# Mutational analysis of a minibinder against FliS

The target was the flagellar secretion chaperone FliS from Sphingomonadales.

Target sequence: MYMGQQPMKALKRYAAVDTGSRVEGASPHQLVKILFDELLLALDTSALALKAGDRHKCLDRQTRALAILHALETSLDHDRGGEVALSLAIVYREVRRRTLQATSTGEAASMEDARGFIAEIASAWNQIG

Starting binder sequence: MSEEEKLEKIEKFLETIFRIAIKILKKKNKIDISEEDEEYIKKKAKERAENWDELSESLLPKQ

Predicted structure:
Amino acid sequence: MYMGQQPMKALKRYAAVDTGSRVEGASPHQLVKILFDELLLALDTSALALKAGDRHKCLDRQTRALAILHALETSLDHDRGGEVALSLAIVYREVRRRTLQATSTGEAASMEDARGFIAEIASAWNQIG
Amino acid sequence: MSEEEKLEKIEKFLETIFRIAIKILKKKNKIDISEEDEEYIKKKAKERAENWDELSESLLPKQ
């Protein structure tokens, strides 16, 4: 497990951005947008796989979602971000918890609600720029 | 986008984060979000939005 000391590399890797993509010179806003989009996709595809009984695909997509959540959480600077960083961490941790719970229980509903939290934040983030 | 429009979008973003976090915490204690919570959310979002350049760096990966 990486200790999260190179968040840009981790973000690019977990966002599944290949070498053909033009992420060089991408703004921090664009990179976060990509991460939110990839997180939402991973959560959606994990939930669909769970409902379809495809345990292998569910776990594969869950692993991707968890990696993105980890990268987002470890990029937070709590000393400078204060209550904003704390609030984001609360959200990311709850999404992680519900994602793990869904696989354990076989029920996607709680994970789908948590996906909604990310969707709201991502929508507001996109409105800034 | 004008500076005023950008500030409003930043405030909305911060309100969204605060509101979701508070809902998560209060749901664990079976407490509904209150009017006092909404006042806090809006006040704090305005305060933090004023220093967005510094704040945003704290939320983003360093290059």

All structures were modelled, so every effect on binding is a prediction rather than a measurement.

## Design 1: T16I and L60P

The starting binder served as the first reference. T16I changed a helix 1 residue lying against target E120 and I121, and L60P changed a C-terminal loop residue touching target P28, V32 and W125. The design ranked lower. I16 kept the threonine's partners, but P60 retained only V32, suggesting that lost hydrophobic contact in the loop was the cost.

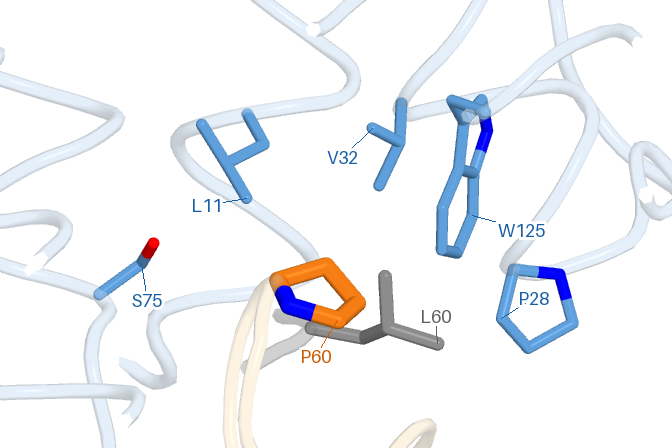
L60P near target P28, V32 and W125, with the old side chain in gray, the new one in orange and target residues in blue. Here and below, any dashes link polar atoms that lie close in one sampled model; a bond that most other predictions lack is treated as absent in the text.

## Design 2: I10L and I17E

Both mutations lay in helix 1, where I10 touched target I128 and I17 rested on target S87, L88 and I121. The modelled interaction got weaker. L10 still met I128, while E17 hydrogen-bonded to S87 and stayed against L88 and I121. Placing a carboxylate beside these nonpolar side chains probably cost more than the hydrogen bond returned.

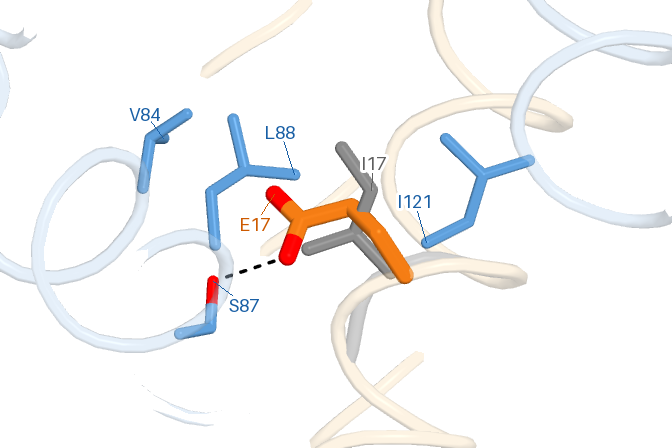
I17E with target V84, S87, L88 and I121.

## Design 3: F13L and I17V

F13L shrank the helix 1 side chain covering target A124, W125 and I128, and I17V trimmed the one facing target S87, L88 and I121. The ranking was essentially unchanged, and the starting binder remained the reference. Both replacements kept their partners, so somewhat smaller hydrophobic residues appeared adequate here.

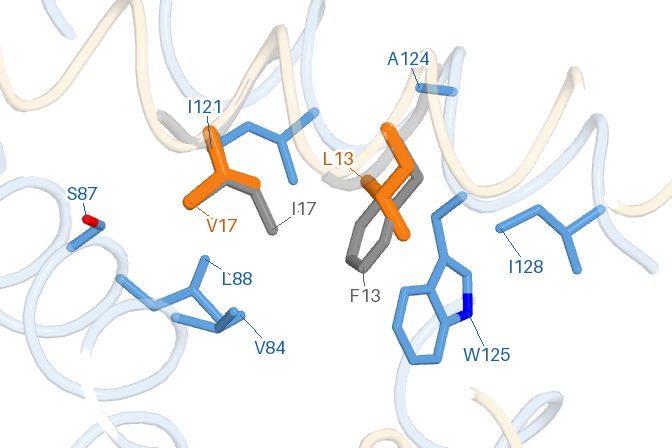
F13L and I17V against target S87, L88, I121, A124, W125 and I128.

## Design 4: I17V and P61L

I17V was next paired with P61L, at a loop proline that touched target M8 and L11. This design ranked about level with the reference and was not kept. V17 preserved the isoleucine's contacts, and L61 additionally reached target P28, L31 and V32. Losses elsewhere, including the salt bridge from binder E57 to target R80, may have offset that gain.

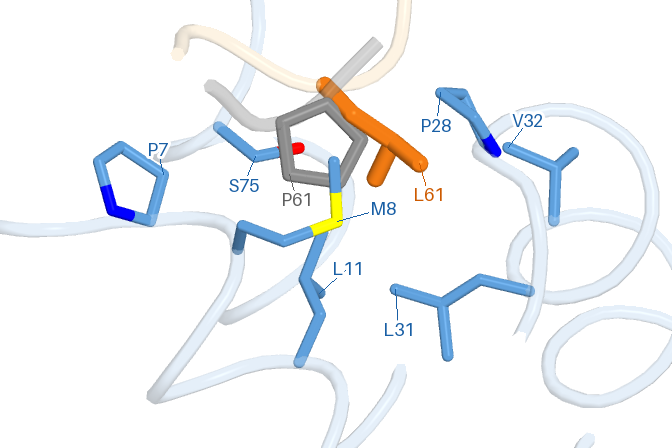
P61L among target M8, L11, P28, L31 and V32.

## Design 5: N29D and S58G

N29D altered a residue in the loop after helix 1 that had no steady target contact. S58G removed a helix 3 side chain resting on target R80, at a position whose backbone hydrogen-bonded to that of target D77. The pair was predicted to stabilize the complex, and this design became the reference.

D29 formed a salt bridge with target R98, despite lying near target D113, and binder K27 no longer sat close to R98. G58 kept the backbone hydrogen bond. Better charge pairing around R98 was a plausible cause, although neither mutation was tested alone.

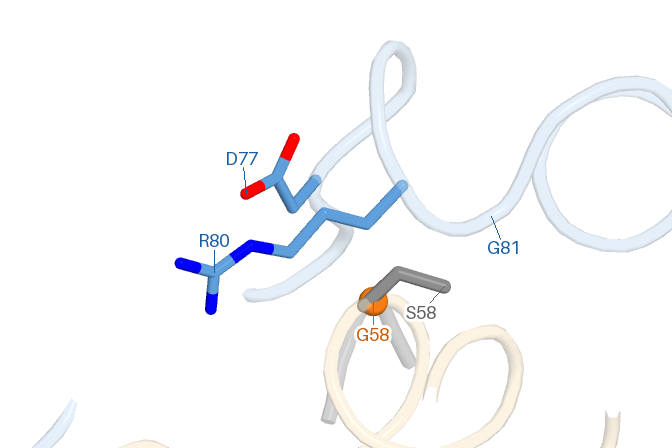
S58G beside target D77, R80 and G81.

## Design 6: I24K and E57W

I24K put a charge in helix 1 where isoleucine met target I90, V91, E94 and F117, while E57W replaced a helix 3 glutamate paired with target R80. The design ranked far lower. K24 kept only E94 and approached the positive target R98, whose salt bridge to binder D29 disappeared. W57 leaned on R80 without pairing with its charge. Lost hydrophobic contact and lost salt bridges probably both contributed.

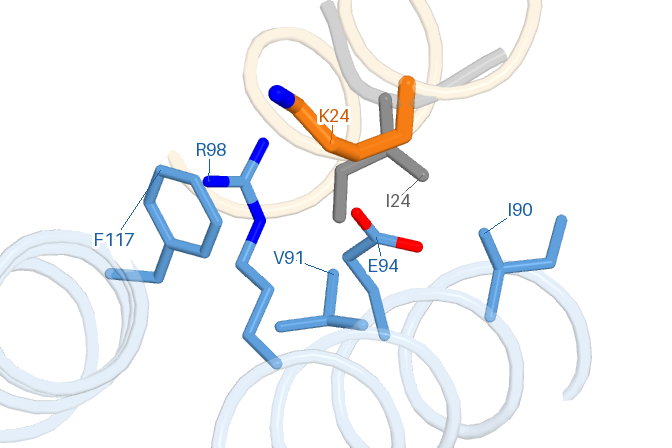
I24K with target I90, V91, E94, R98 and F117.

## Design 7: I17Y and I20Y

Tyrosine replaced both I17, which faced target S87, L88 and I121, and I20, which lay a turn further along against target V91, F117, E120 and I121. The modelled interaction became much weaker. Y17 hydrogen-bonded to target Y92 and Y20 to target E120, but Y17 lost S87, and Y20 lost V91 and I121. The rings were probably too bulky for this stretch of the interface.

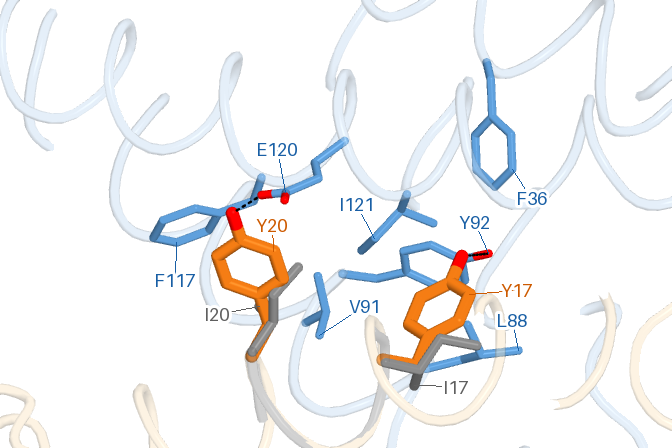
I17Y and I20Y among target L88, V91, Y92, F117, E120 and I121.

## Design 8: I24Y and L60Y

Here tyrosines replaced I24, on target I90, V91, E94 and F117, and L60, which in this reference touched target P28 and W125. Predicted stability hardly changed, and the reference stood. Y24 kept all its partners except I90, and Y60 kept P28 and W125. Both sites seemed to have room for a ring that preserved nonpolar contact.

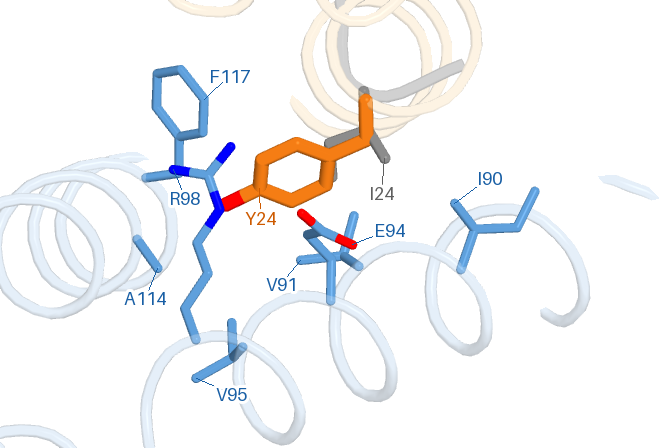
I24Y near target I90, V91, E94, R98 and F117.

## Design 9: K6R and I10V

These mutations sat early in helix 1, where K6 only grazed target I128 and I10 lay against it. The design ranked about the same and was not adopted. R6 made no steady target contact, while V10 still met I128, consistent with an interface edge that tolerated conservative changes.

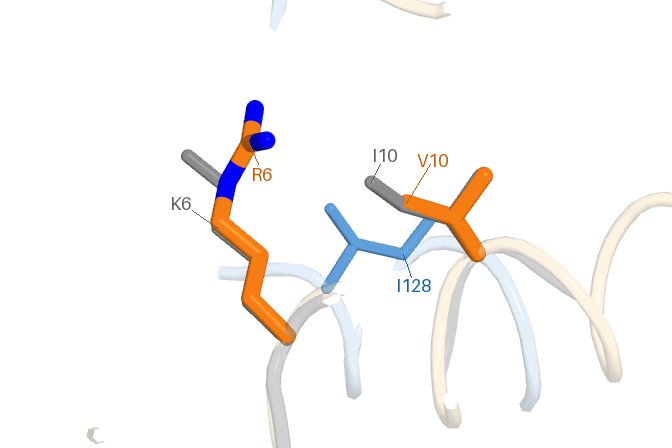
K6R and I10V beside target I128.

## Design 10: T16I and L60P

T16I and L60P were now applied to the reference carrying D29 and G58, in which T16 touched target E120 and I121, and L60 touched target P28 and W125. The pair was again predicted to destabilize the complex. I16 kept the same partners, whereas P60 shifted to target S75 and L76. Leaving P28 and W125 was the likelier cause, though the mutations were never separated.

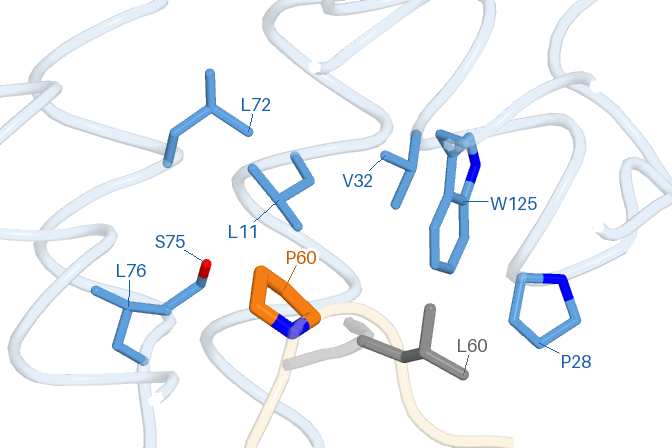
L60P with target P28, S75, L76 and W125.

## Design 11: L55D and P61D

Aspartate replaced L55, which contacted target G81 and V84 from helix 3, and P61, which here touched target M8, L11, L31 and V32. A weaker modelled interaction resulted. D55 merely brushed target P28, and D61 made a backbone hydrogen bond with target S75 while sitting near the like-charged target D77. The carboxylates appeared poorly suited to the nonpolar surfaces that the old residues had covered.

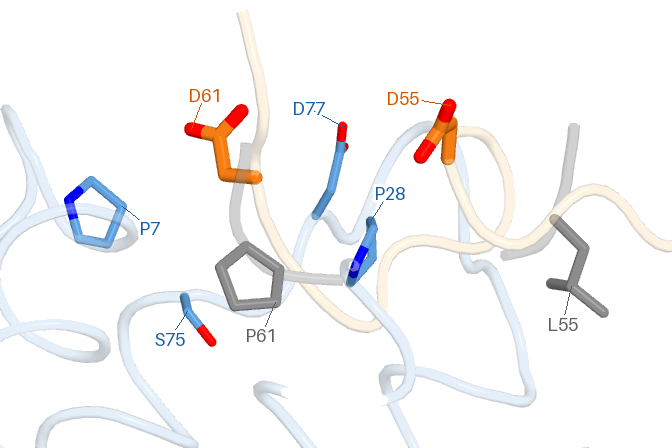
L55D and P61D near target P7, P28, S75 and D77, with the old binder superimposed on the new pose.

## Design 12: I17W and I24N

I17W enlarged the side chain facing target S87, L88 and I121, and I24N put a polar amide where isoleucine met target I90, V91, E94 and F117. The design ranked far below the reference. The binder could not be placed reliably, so no contacts explained the result. Excess bulk at 17 and lost hydrophobic surface at 24 would fit the earlier designs.

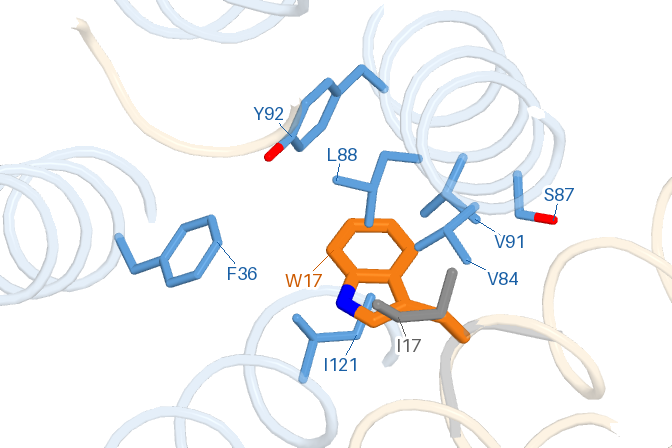
I17W among target S87, L88, V91, Y92 and I121.

## Design 13: K44S and L55A

K44S removed a helix 2 lysine that formed a salt bridge with target E83, and L55A shortened the leucine on target G81 and V84. Together they were predicted to destabilize the complex. S44 scarcely reached E83, and A55 only skimmed target R80 and G81. A new hydrogen bond from binder Y40 to E83 apparently did not make up for the lost charge pair and leucine contact.

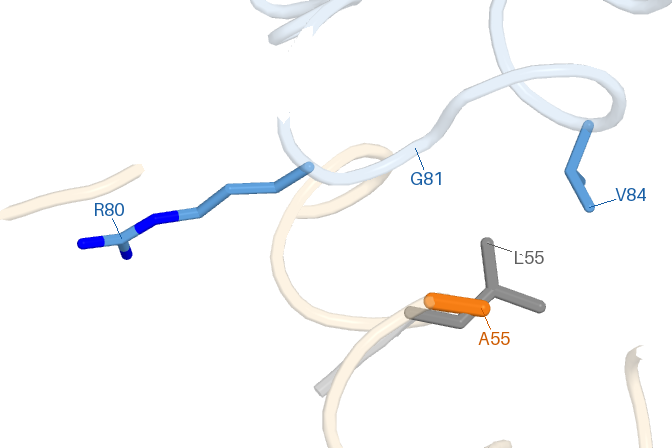
L55A beside target R80, G81 and V84.

## Design 14: K44R and S56H

K44R exchanged the lysine paired with target E83 for arginine, and S56H changed a helix 3 serine with no steady target contact. The modelled interaction got stronger, making this design the new reference.

R44 kept the salt bridge, while H56 hydrogen-bonded to target H29 and lay against both it and target W125. Binder E54 took over from E57 in pairing with target R80, and binder L59 gained contact with W125 as binder W52 lost it. The added histidine contacts were a likely contributor, but their effect was not isolated from that of K44R.

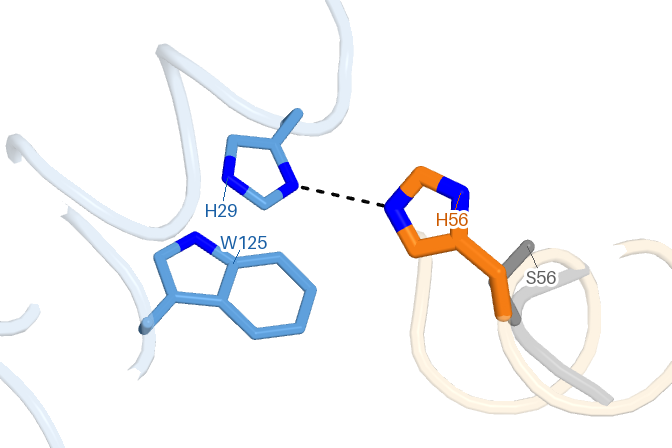
S56H with target H29 and W125.

## Design 15: L59I and P61F

L59I changed the branching of a helix 3 residue seated on target V84, A85, L88 and W125. P61F replaced the proline, now touching target M8, L11 and P28. The design ranked lower. I59 added target L76, and F61 met target M8, L31, L35, A71, L72 and S75. However, binder H56 and L60 both lost target H29, which may have outweighed the new contacts.

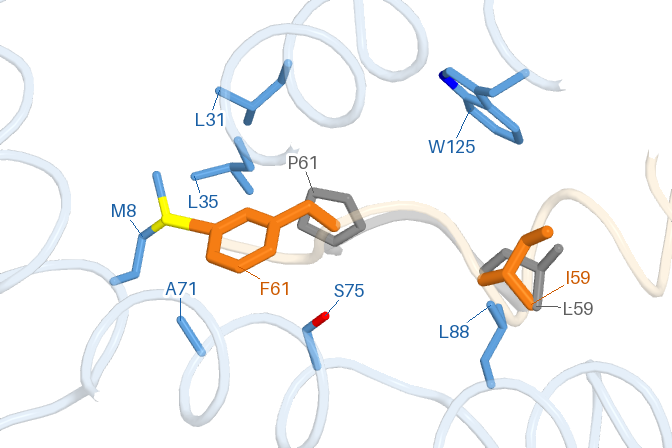
L59I and P61F among target M8, L31, L35, A71, S75, L88 and W125.

## Design 16: F18L and P61F

P61F was then combined with F18L, at a helix 1 residue lying on target E83, V84 and S87. The modelled interaction stayed about as strong, and the reference was retained. L18 made only glancing contact with E83 and S87, while F61 touched target L11, L35, A71 and S75. Binder L60 again lost target H29, but H56 held on to it. This pointed to L59I as the likelier liability in the previous design.

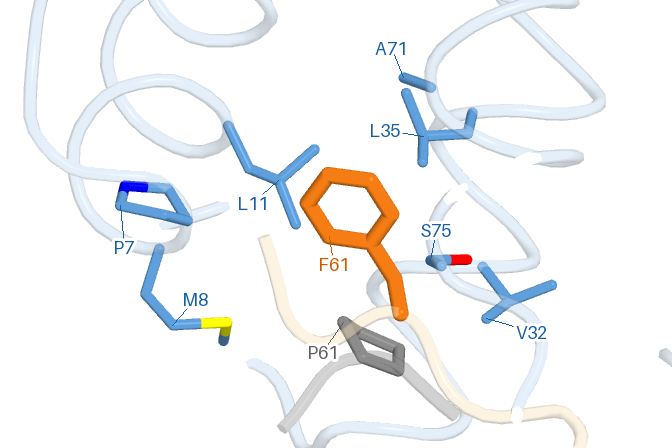
P61F near target M8, L11, L35, A71 and S75.

## Design 17: K6Y and L59I

K6Y replaced the lysine grazing target I128, and L59I again changed the leucine on target V84, A85, L88 and W125. The mutations were predicted to destabilize the complex greatly. Y6 settled against I128, while I59 gained target L76 but lost V84 and W125. Binder H56 and L60 once more lost target H29. The β-branched isoleucine may have shifted the end of helix 3, although a cost from K6Y could not be excluded.

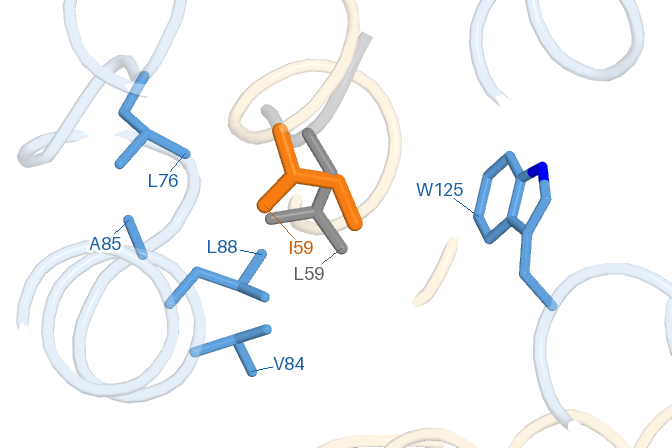
L59I with target L76, V84, A85, L88 and W125.

## The combination of N29D, K44R, S56H and S58G

Design 14, which carried these four mutations, was the best overall. It ranked far higher than the starting binder, and its interface was predicted with confidence.

Final binder sequence: MSEEEKLEKIEKFLETIFRIAIKILKKKDKIDISEEDEEYIKKRAKERAENWDELHEGLLPKQ

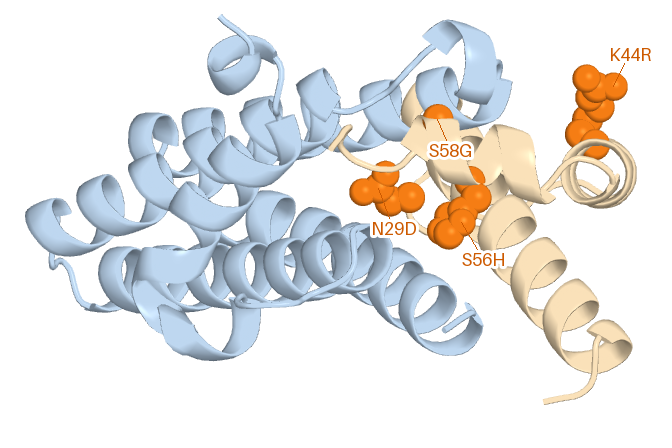
The whole final complex, with the target in pale blue, the binder in pale orange and side chains that differ from the start as orange spheres.

## What the predictions favored against FliS

The predictions favored a hydrophobic face on binder helix 1, with F13, I17, I20 and I24 covering target L88, V91, F117, I121, W125 and I128. Position 17 suited isoleucine or valine, whereas designs with glutamate, tyrosine or tryptophan there ranked lower, including the one that also carried I20Y. Position 13 accepted leucine, and position 24 accepted tyrosine, but lysine or asparagine at 24 accompanied large losses.

In binder helix 3 and the following loop, the models favored leucines at 55 and 59, and leucine or tyrosine at 60. Designs with alanine or aspartate at 55, isoleucine at 59, proline at 60 or aspartate at 61 all ranked lower. Larger hydrophobic residues at 61 reached new surface without improving the rank.

Both predicted gains preserved the hydrophobic core and gave a previously unengaged binder position a polar partner: D29 with target R98, and H56 with target H29. The best design also kept a positive residue at 44 opposite target E83 and the backbone hydrogen bond from G58 to target D77. Because mutations came in pairs, these individual preferences remained inferences, but overall the predictions favored complementary polar groups around the rim and disfavored charge or excess bulk at the center.